Researcher: Which surface of the target, peptide deformylase from Hyphomicrobiales, does this minibinder cover?

Target: MTIRRILKFPHPDLRARAEVVTVFDDGLQQLVADLLDTMRDAPGIGITAPHVGVLKRVVVIELADGQGVRSYINPAIEWASDVLVRNMEGSVSMPGMNDEVERPAAIRIRYQDVSGTAQTQEADGLLAVCLQHEIDQLDGIFWLYRLSRLKRDRLIKRFEKQQRIQIA

Starting binder: QRRYKIEEEGGRVIVSFSGQFSVVFDDPGLYEEIKRELEEQLPDDASPDEIYDLAQRLRARAEREAAADGDDDDDDQ

The predicted pose of the binder on its target:
Amino acid sequence: MTIRRILKFPHPDLRARAEVVTVFDDGLQQLVADLLDTMRDAPGIGITAPHVGVLKRVVVIELADGQGVRSYINPAIEWASDVLVRNMEGSVSMPGMNDEVERPAAIRIRYQDVSGTAQTQEADGLLAVCLQHEIDQLDGIFWLYRLSRLKRDRLIKRFEKQQRIQIA
Amino acid sequence: QRRYKIEEEGGRVIVSFSGQFSVVFDDPGLYEEIKRELEEQLPDDASPDEIYDLAQRLRARAEREAAADGDDDDDDQ
């Protein structure tokens, strides 16, 4: 059991594009296990390797829906619905800040499992929203960059003020 | 123990179930109705996905009903 440190905004790795995984070995399996332990400890329902400072395209999701832990290596969205849904989103990397993000209600993704085997999955509901949130992170799109510039700038100022007060 | 929290905050009703995601209703008058629907339809151990699905269906219904009732605060039609 290894709990890794979750990076906090504005750490530059939260804006960095993660690299494609090309080696599917015991090190990848250990990274996935560490991400799961870290996510459960946070707690959260989704996490990426970039959240812990490892710039690899790895996502772990657990919805407690009887389907177990989902691992996605090199995920990419192939299709997204025209139907949109609004969700209040936040991140463990920016505690206390939330706002509404609009996203496609359904998606189809292509990915690899931890063995490197190609997979396709259609998703809707919370899984679709969570996957899109986490895939954005692999692309260096921290969730607040989905907001209008006005909303984003206000949230950043609020967070910076909060951090100064807590540090002082 | 329930896996969600319902709050009234800032003139909104917020259903929270994961720490990363929540569903927001723009009408604070819906609090008791939403609370009742969640308690009646969800098991105590409902998954985040089940909570999300019901909360989003309730929000879609509320938005349809608001549009159908017309714009009560829009008398200049």

Modeller: It covers the target's strand from Val85 to Glu89, loops around Ile45, Leu63 and Gly90, and a helix bearing Leu126 and Val129. All structures and outcomes here are model predictions, plausible but never measured.

Researcher: Round one is F21W/P48M. Binder Phe21 sits on a strand against target Ile45, Leu126 and Val129, among others, and helical Pro48 touches target Leu63. Does the pair sacrifice binding strength?

Modeller: Yes, predicted strength falls sharply. Trp21 adds target Asn87 and Met48 adds Ile45, but binder Gln20 loses hydrogen bonds to target Gly46 and Glu134. The extra bulk may fit poorly.

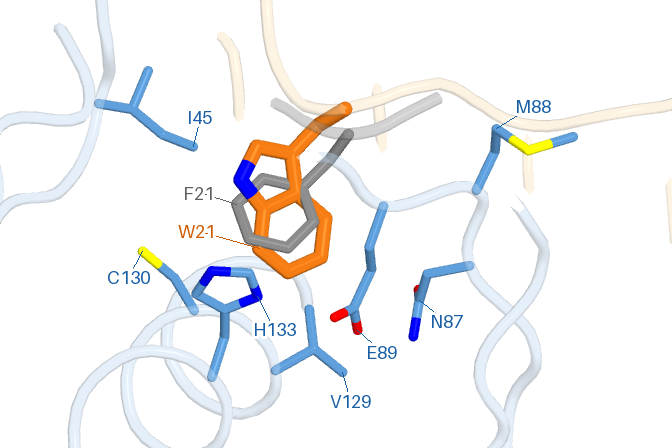
F21W near target Ile45, Asn87 and Val129, with the old side chain gray, the new one orange and target residues blue. The close-ups each come from a single predicted structure, whose polar contacts are dashed; a bond that most other predictions lack is treated as absent in the text.

Researcher: Binder Arg3, in a loop, grazes target Ala64. Would R3W/P48G tighten or loosen the grip?

Modeller: Loosen it greatly, the model predicts. Trp3 reaches target Ile45, Leu63 and Ala64, but Gly48 makes little contact, and binder Asp49 trades a hydrogen bond to target Leu126 for a position near like-charged Asp65. Glycine may also destabilize the helix.

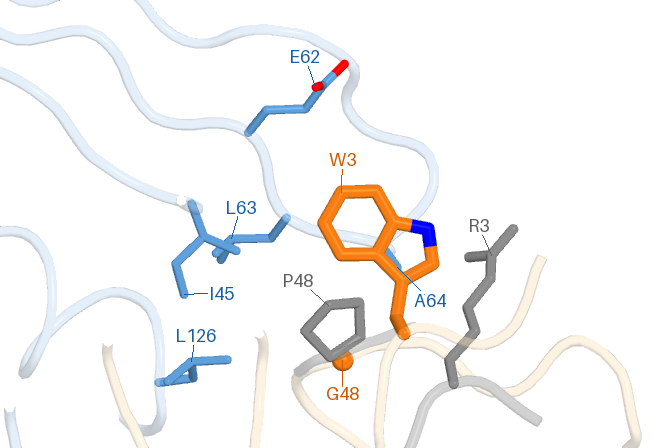
R3W/P48G beside target Ile45, Leu63 and Ala64.

Researcher: Binder Gln20, in a loop, hydrogen-bonds to target Ile45, Gly46, Gly90 and Glu134. Helical Tyr52 bonds to target Asn87 and rests on Gly125 and Leu126. Imagine Q20T/Y52W. How would affinity compare?

Modeller: Predicted affinity is far lower, with no reliable binding pose. Threonine may lack glutamine's reach, or tryptophan may crowd tyrosine's site.

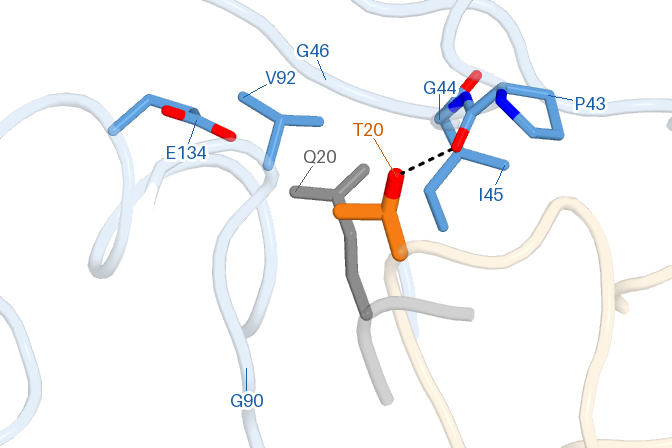
Q20T among target Ile45, Gly46, Gly90 and Glu134.

Researcher: Would R3K/Q20N, at those two binder loop positions, bind less well than the working design?

Modeller: Yes, much less well in the prediction. Lys3 finds no steady partner, and Asn20 keeps only the backbone bond to target Gly90. Asparagine retains the amide but is probably too short.

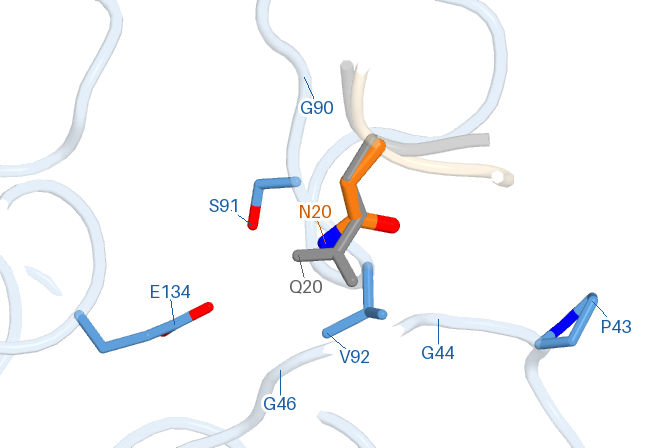
Q20N near target Gly46, Gly90 and Glu134.

Researcher: Binder Phe17, on a strand, leans on target Leu126. Does F17G/Q20M sacrifice strength?

Modeller: Yes, the predicted loss is large, and the binder cannot be placed confidently. Glycine removes a hydrophobic side chain and methionine lacks glutamine's amide, so either could be responsible.

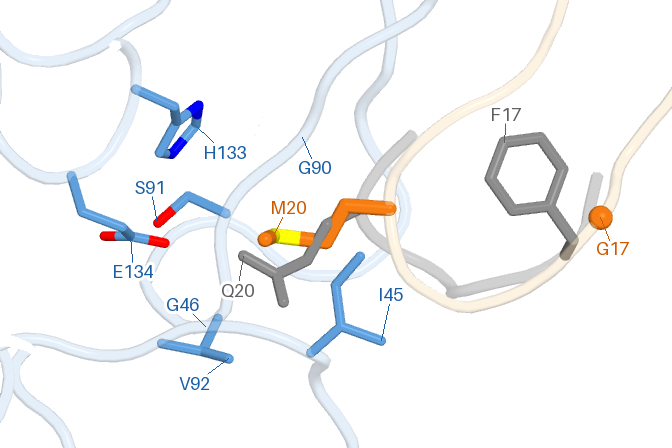
Q20M/F17G with target Ile45, Gly90 and Glu134.

Researcher: Binder Val24, also on a strand, contacts target Met88. Would F17L/V24M tighten or loosen the grip?

Modeller: Tighten it, by the model, so this becomes the working design. Leu17 and Met24 keep the same partners, and binder Ser22 now also nestles against target Met88. These flexible hydrophobic side chains may fit better, though neither earns separate credit.

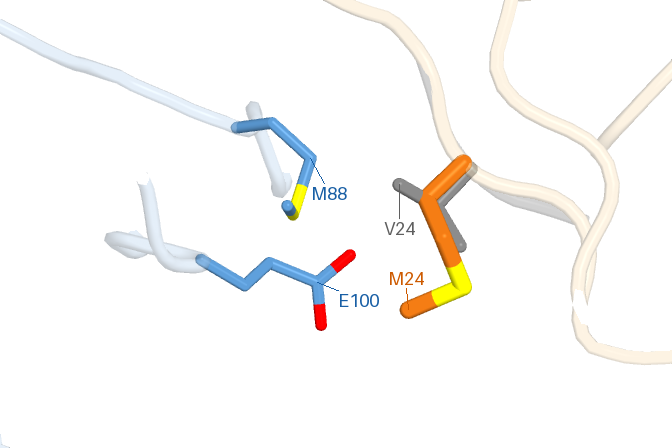
V24M beside target Met88 and Glu100.

Researcher: Binder Ile14, on a strand, has no steady partner. Gly19, in a loop, bonds through its backbone to target Asn98, and helical Gln56 bonds to target Arg86 and Asn87. How would affinity compare with I14Y/G19P/Q56M?

Modeller: Predicted affinity is higher, and all three carry forward. Tyr14 covers target Met88, Pro19 adds Pro43 while keeping Asn98, and Met56 meets Val85. Binder Gln20 now bonds to target Pro43 instead of Ile45, Gly46 and Glu134, so those earlier bonds seem dispensable. Added hydrophobic contact probably helps.

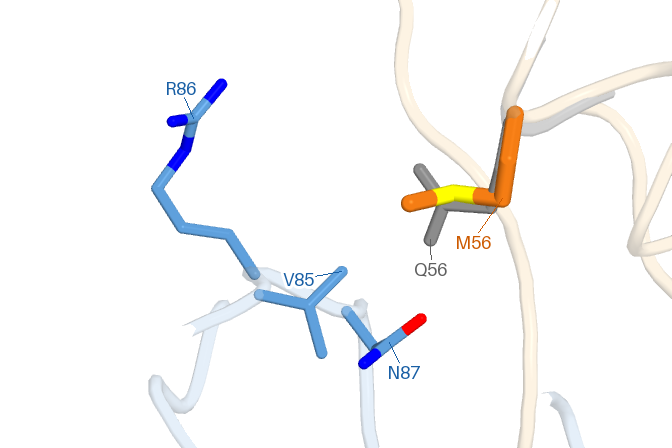
Q56M beside target Val85, Arg86 and Asn87.

Researcher: Binder Leu17 touches target Leu126, helical Asp49 bonds to that residue's backbone, and Ser22 pairs backbones with target Met88. Would L17Q/S22A/D49L bind less well?

Modeller: Yes, far less well, as modelled. Ala22 keeps the pairing and Leu49 touches target Asp65 and Leu126, but Gln17 only brushes Leu126. A polar group there, or leucine against a charge, may be costly.

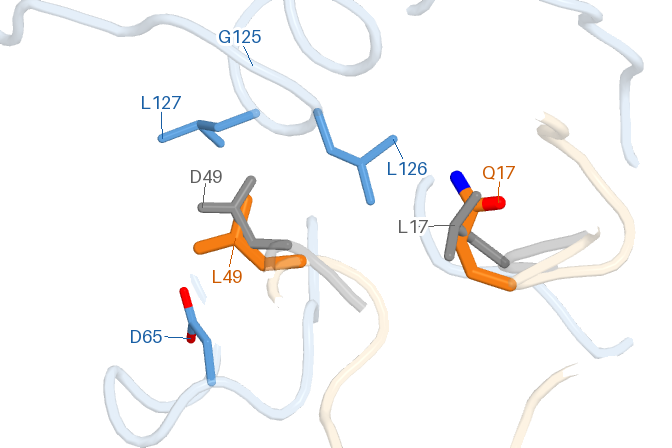
D49L/L17Q near target Asp65 and Leu126.

Researcher: Binder Gln20 now lies along target Gly90, Ser91 and Val92, Ser22 pairs with Met88, and helical Asp53 skims Gly125. Does Q20S/S22A/D53S sacrifice strength?

Modeller: Yes, heavily, in the prediction. Ala22 still pairs and Ser53 has no steady contact. Ser20 holds target Gly90 but loses Pro43, Ser91 and Val92, again suggesting that length matters.

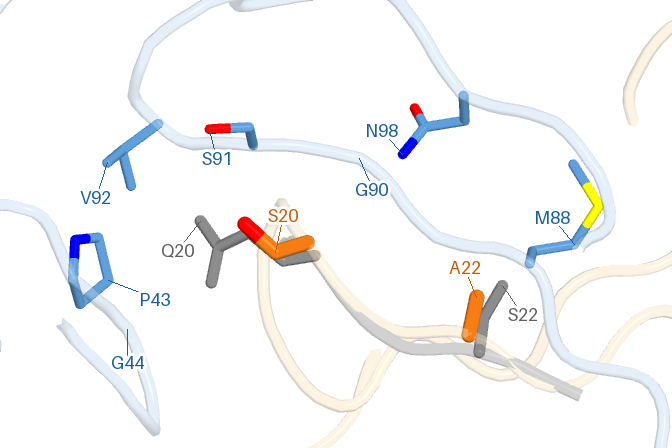
Q20S/S22A with target Pro43, Met88, Gly90 and Val92.

Researcher: Binder Tyr52 bridges target Asn87 and Leu126, while Met56 touches Val85. Would Y52D/M56L tighten or loosen the grip?

Modeller: Loosen it greatly, by the model, leaving no dependable pose. I suspect Asp52, which puts a charge where a ring covered hydrophobic surface, but Leu56 could contribute.

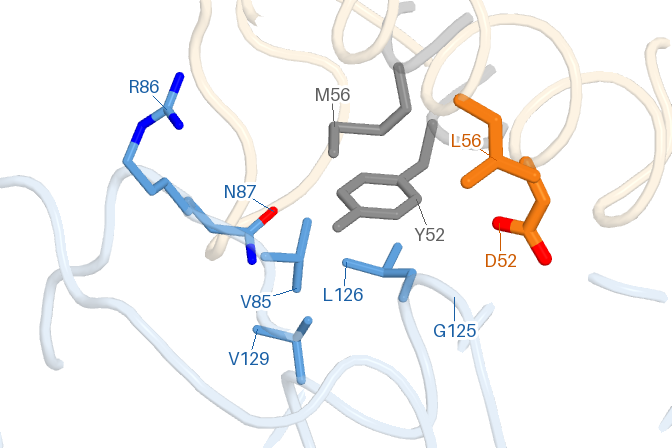
Y52D/M56L laid onto the earlier design's pose, near target Val85, Asn87 and Leu126.

Researcher: Binder Ser18, on a strand, touches target Ile45, Ser22 pairs with Met88, and helical Arg59 bonds to the backbone of Arg86 despite their like charges. How would S18A/S22A/R59Y compare?

Modeller: Its predicted affinity is much lower, and its placement is uncertain. Tyrosine would remove the repulsion but may miss the backbone bond. With two serines also replaced, the cause stays unclear.

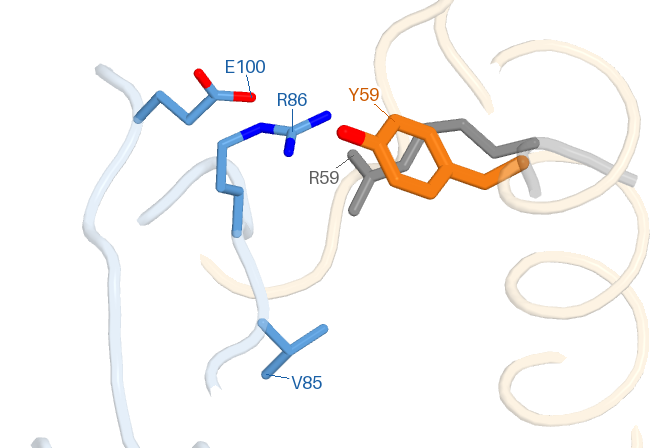
R59Y laid onto the earlier design's pose, near target Val85, Arg86 and Glu100.

Researcher: Binder Pro48 touches target Leu63, and Met56 touches Val85. Would P48Y/M56A bind less well?

Modeller: No, it is predicted to bind better, and it becomes the working design. Tyr48 spreads over target Ile45, Leu63 and Ala64 and forms a backbone bond with Leu63. Ala56 gives up Val85, while binder Arg59 gains a bond to target Asn87. The ring plausibly suits that hydrophobic patch, though alanine may help too.

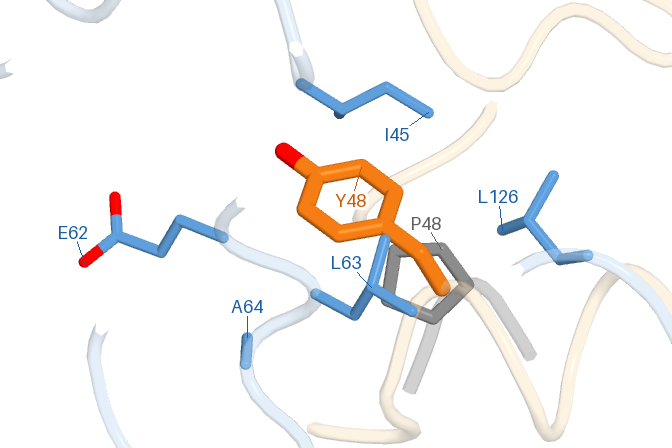
P48Y beside target Ile45, Leu63 and Ala64.

Researcher: Binder Arg3 now rests on target Ala64, Tyr14 covers Met88, and helical Glu63 just reaches target Arg86. Does R3K/Y14F/E63F sacrifice strength?

Modeller: Yes, predicted strength drops. Lys3 and Phe14 keep their partners, while Phe63 has none. Binder Gln20 and Arg59 lose their bonds to target Pro43 and Asn87, respectively, though the contacts don't reveal why.

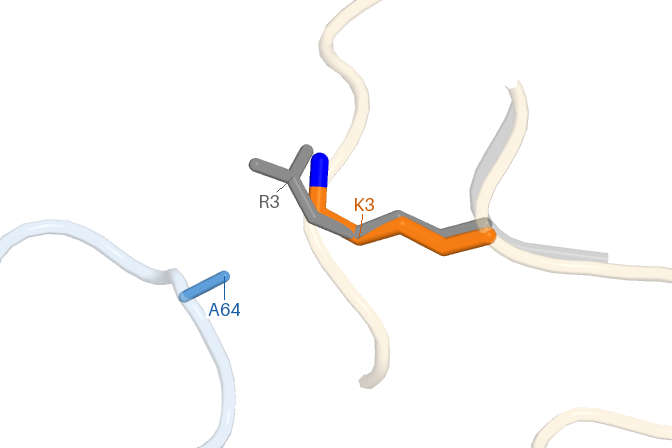
R3K beside target Ala64.

Researcher: Binder Pro19 and Gln20 both engage target Pro43. Would P19E/Q20N tighten or loosen the grip?

Modeller: The model expects a far looser grip and settles on no pose. The loop may suffer from losing proline's rigidity, glutamine's reach, or both.

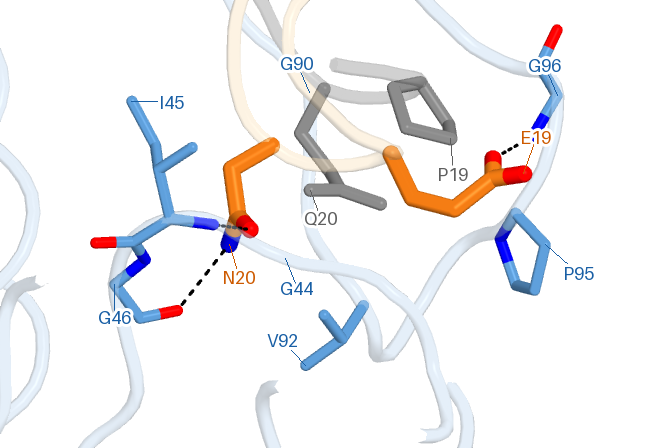
Q20N/P19E near target Gly44, Gly90 and Val92.

Researcher: Binder Leu17 sits against target Leu126, and Asp49 now only grazes Leu63 and Leu126. Imagine L17R/D49Y. How would affinity compare?

Modeller: It is predicted to be far lower, without a trustworthy pose. Arginine likely suits that hydrophobic spot poorly, and tyrosine may crowd its surroundings.

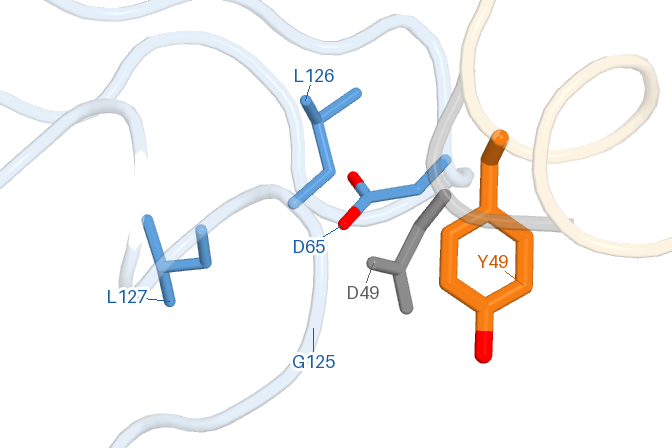
D49Y near target Asp65 and Leu126.

Researcher: Binder Gln20 bonds to target Pro43 and Gly90, and Tyr48 covers Ile45, Leu63 and Ala64. Would Q20N/Y48F bind less well?

Modeller: Yes, much less well by prediction, with no clear placement. Phenylalanine keeps the ring, so the shortened amide is the likelier cause, although the lost hydroxyl could matter.

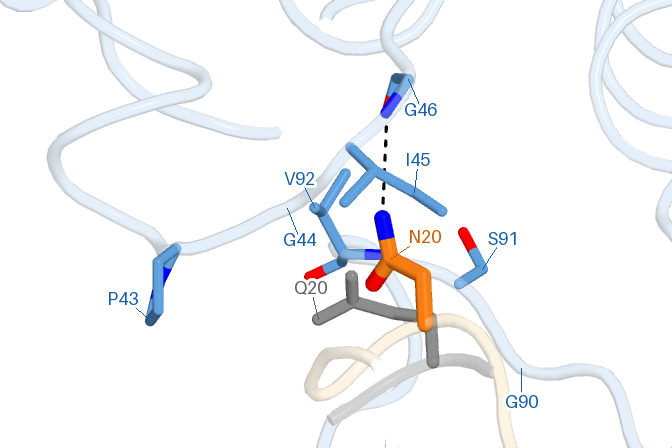
Q20N among target Pro43, Gly90, Ser91 and Val92.

Researcher: Which design is best overall?

Modeller: The one from round twelve, carrying I14Y/F17L/G19P/V24M/P48Y/Q56A. It is predicted to bind far better than the start, with a confidently modelled interface.

Final binder: QRRYKIEEEGGRVYVSLSPQFSVMFDDPGLYEEIKRELEEQLPDDASYDEIYDLAARLRARAEREAAADGDDDDDDQ

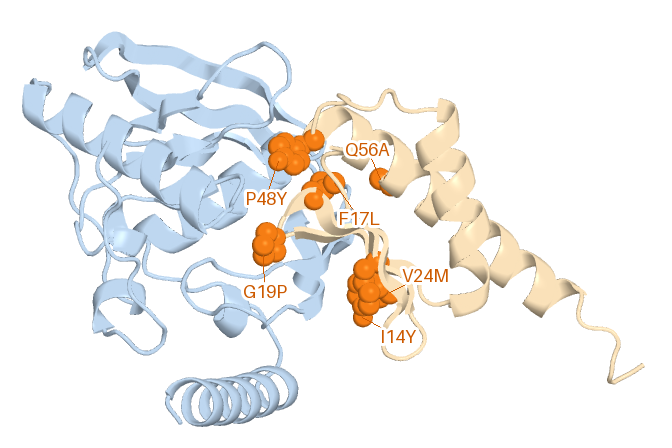
The final complex, with the target pale blue, the binder pale orange and side chains that differ from the start as orange spheres.

Researcher: What does this target want from a binder?

Modeller: The predictions favor hydrophobic coverage around a few hydrogen bonds. Binder Leu17, Phe21 and Tyr52 gather on target Leu126, Tyr14 and Met24 cover Met88, and Tyr48 spans Ile45, Leu63 and Ala64. Binder Pro19 meets target Pro43, Gln20 bonds to Pro43 and Gly90, Ser22 pairs with Met88, and Tyr52 and Arg59 bond to Asn87. Position 56 can be small.

They disfavor replacing Gln20 or Ser22, putting glycine or a polar residue at 17, enlarging Phe21, and swapping Tyr52 for tryptophan or aspartate. Every round combined substitutions, so each of these preferences is an inference.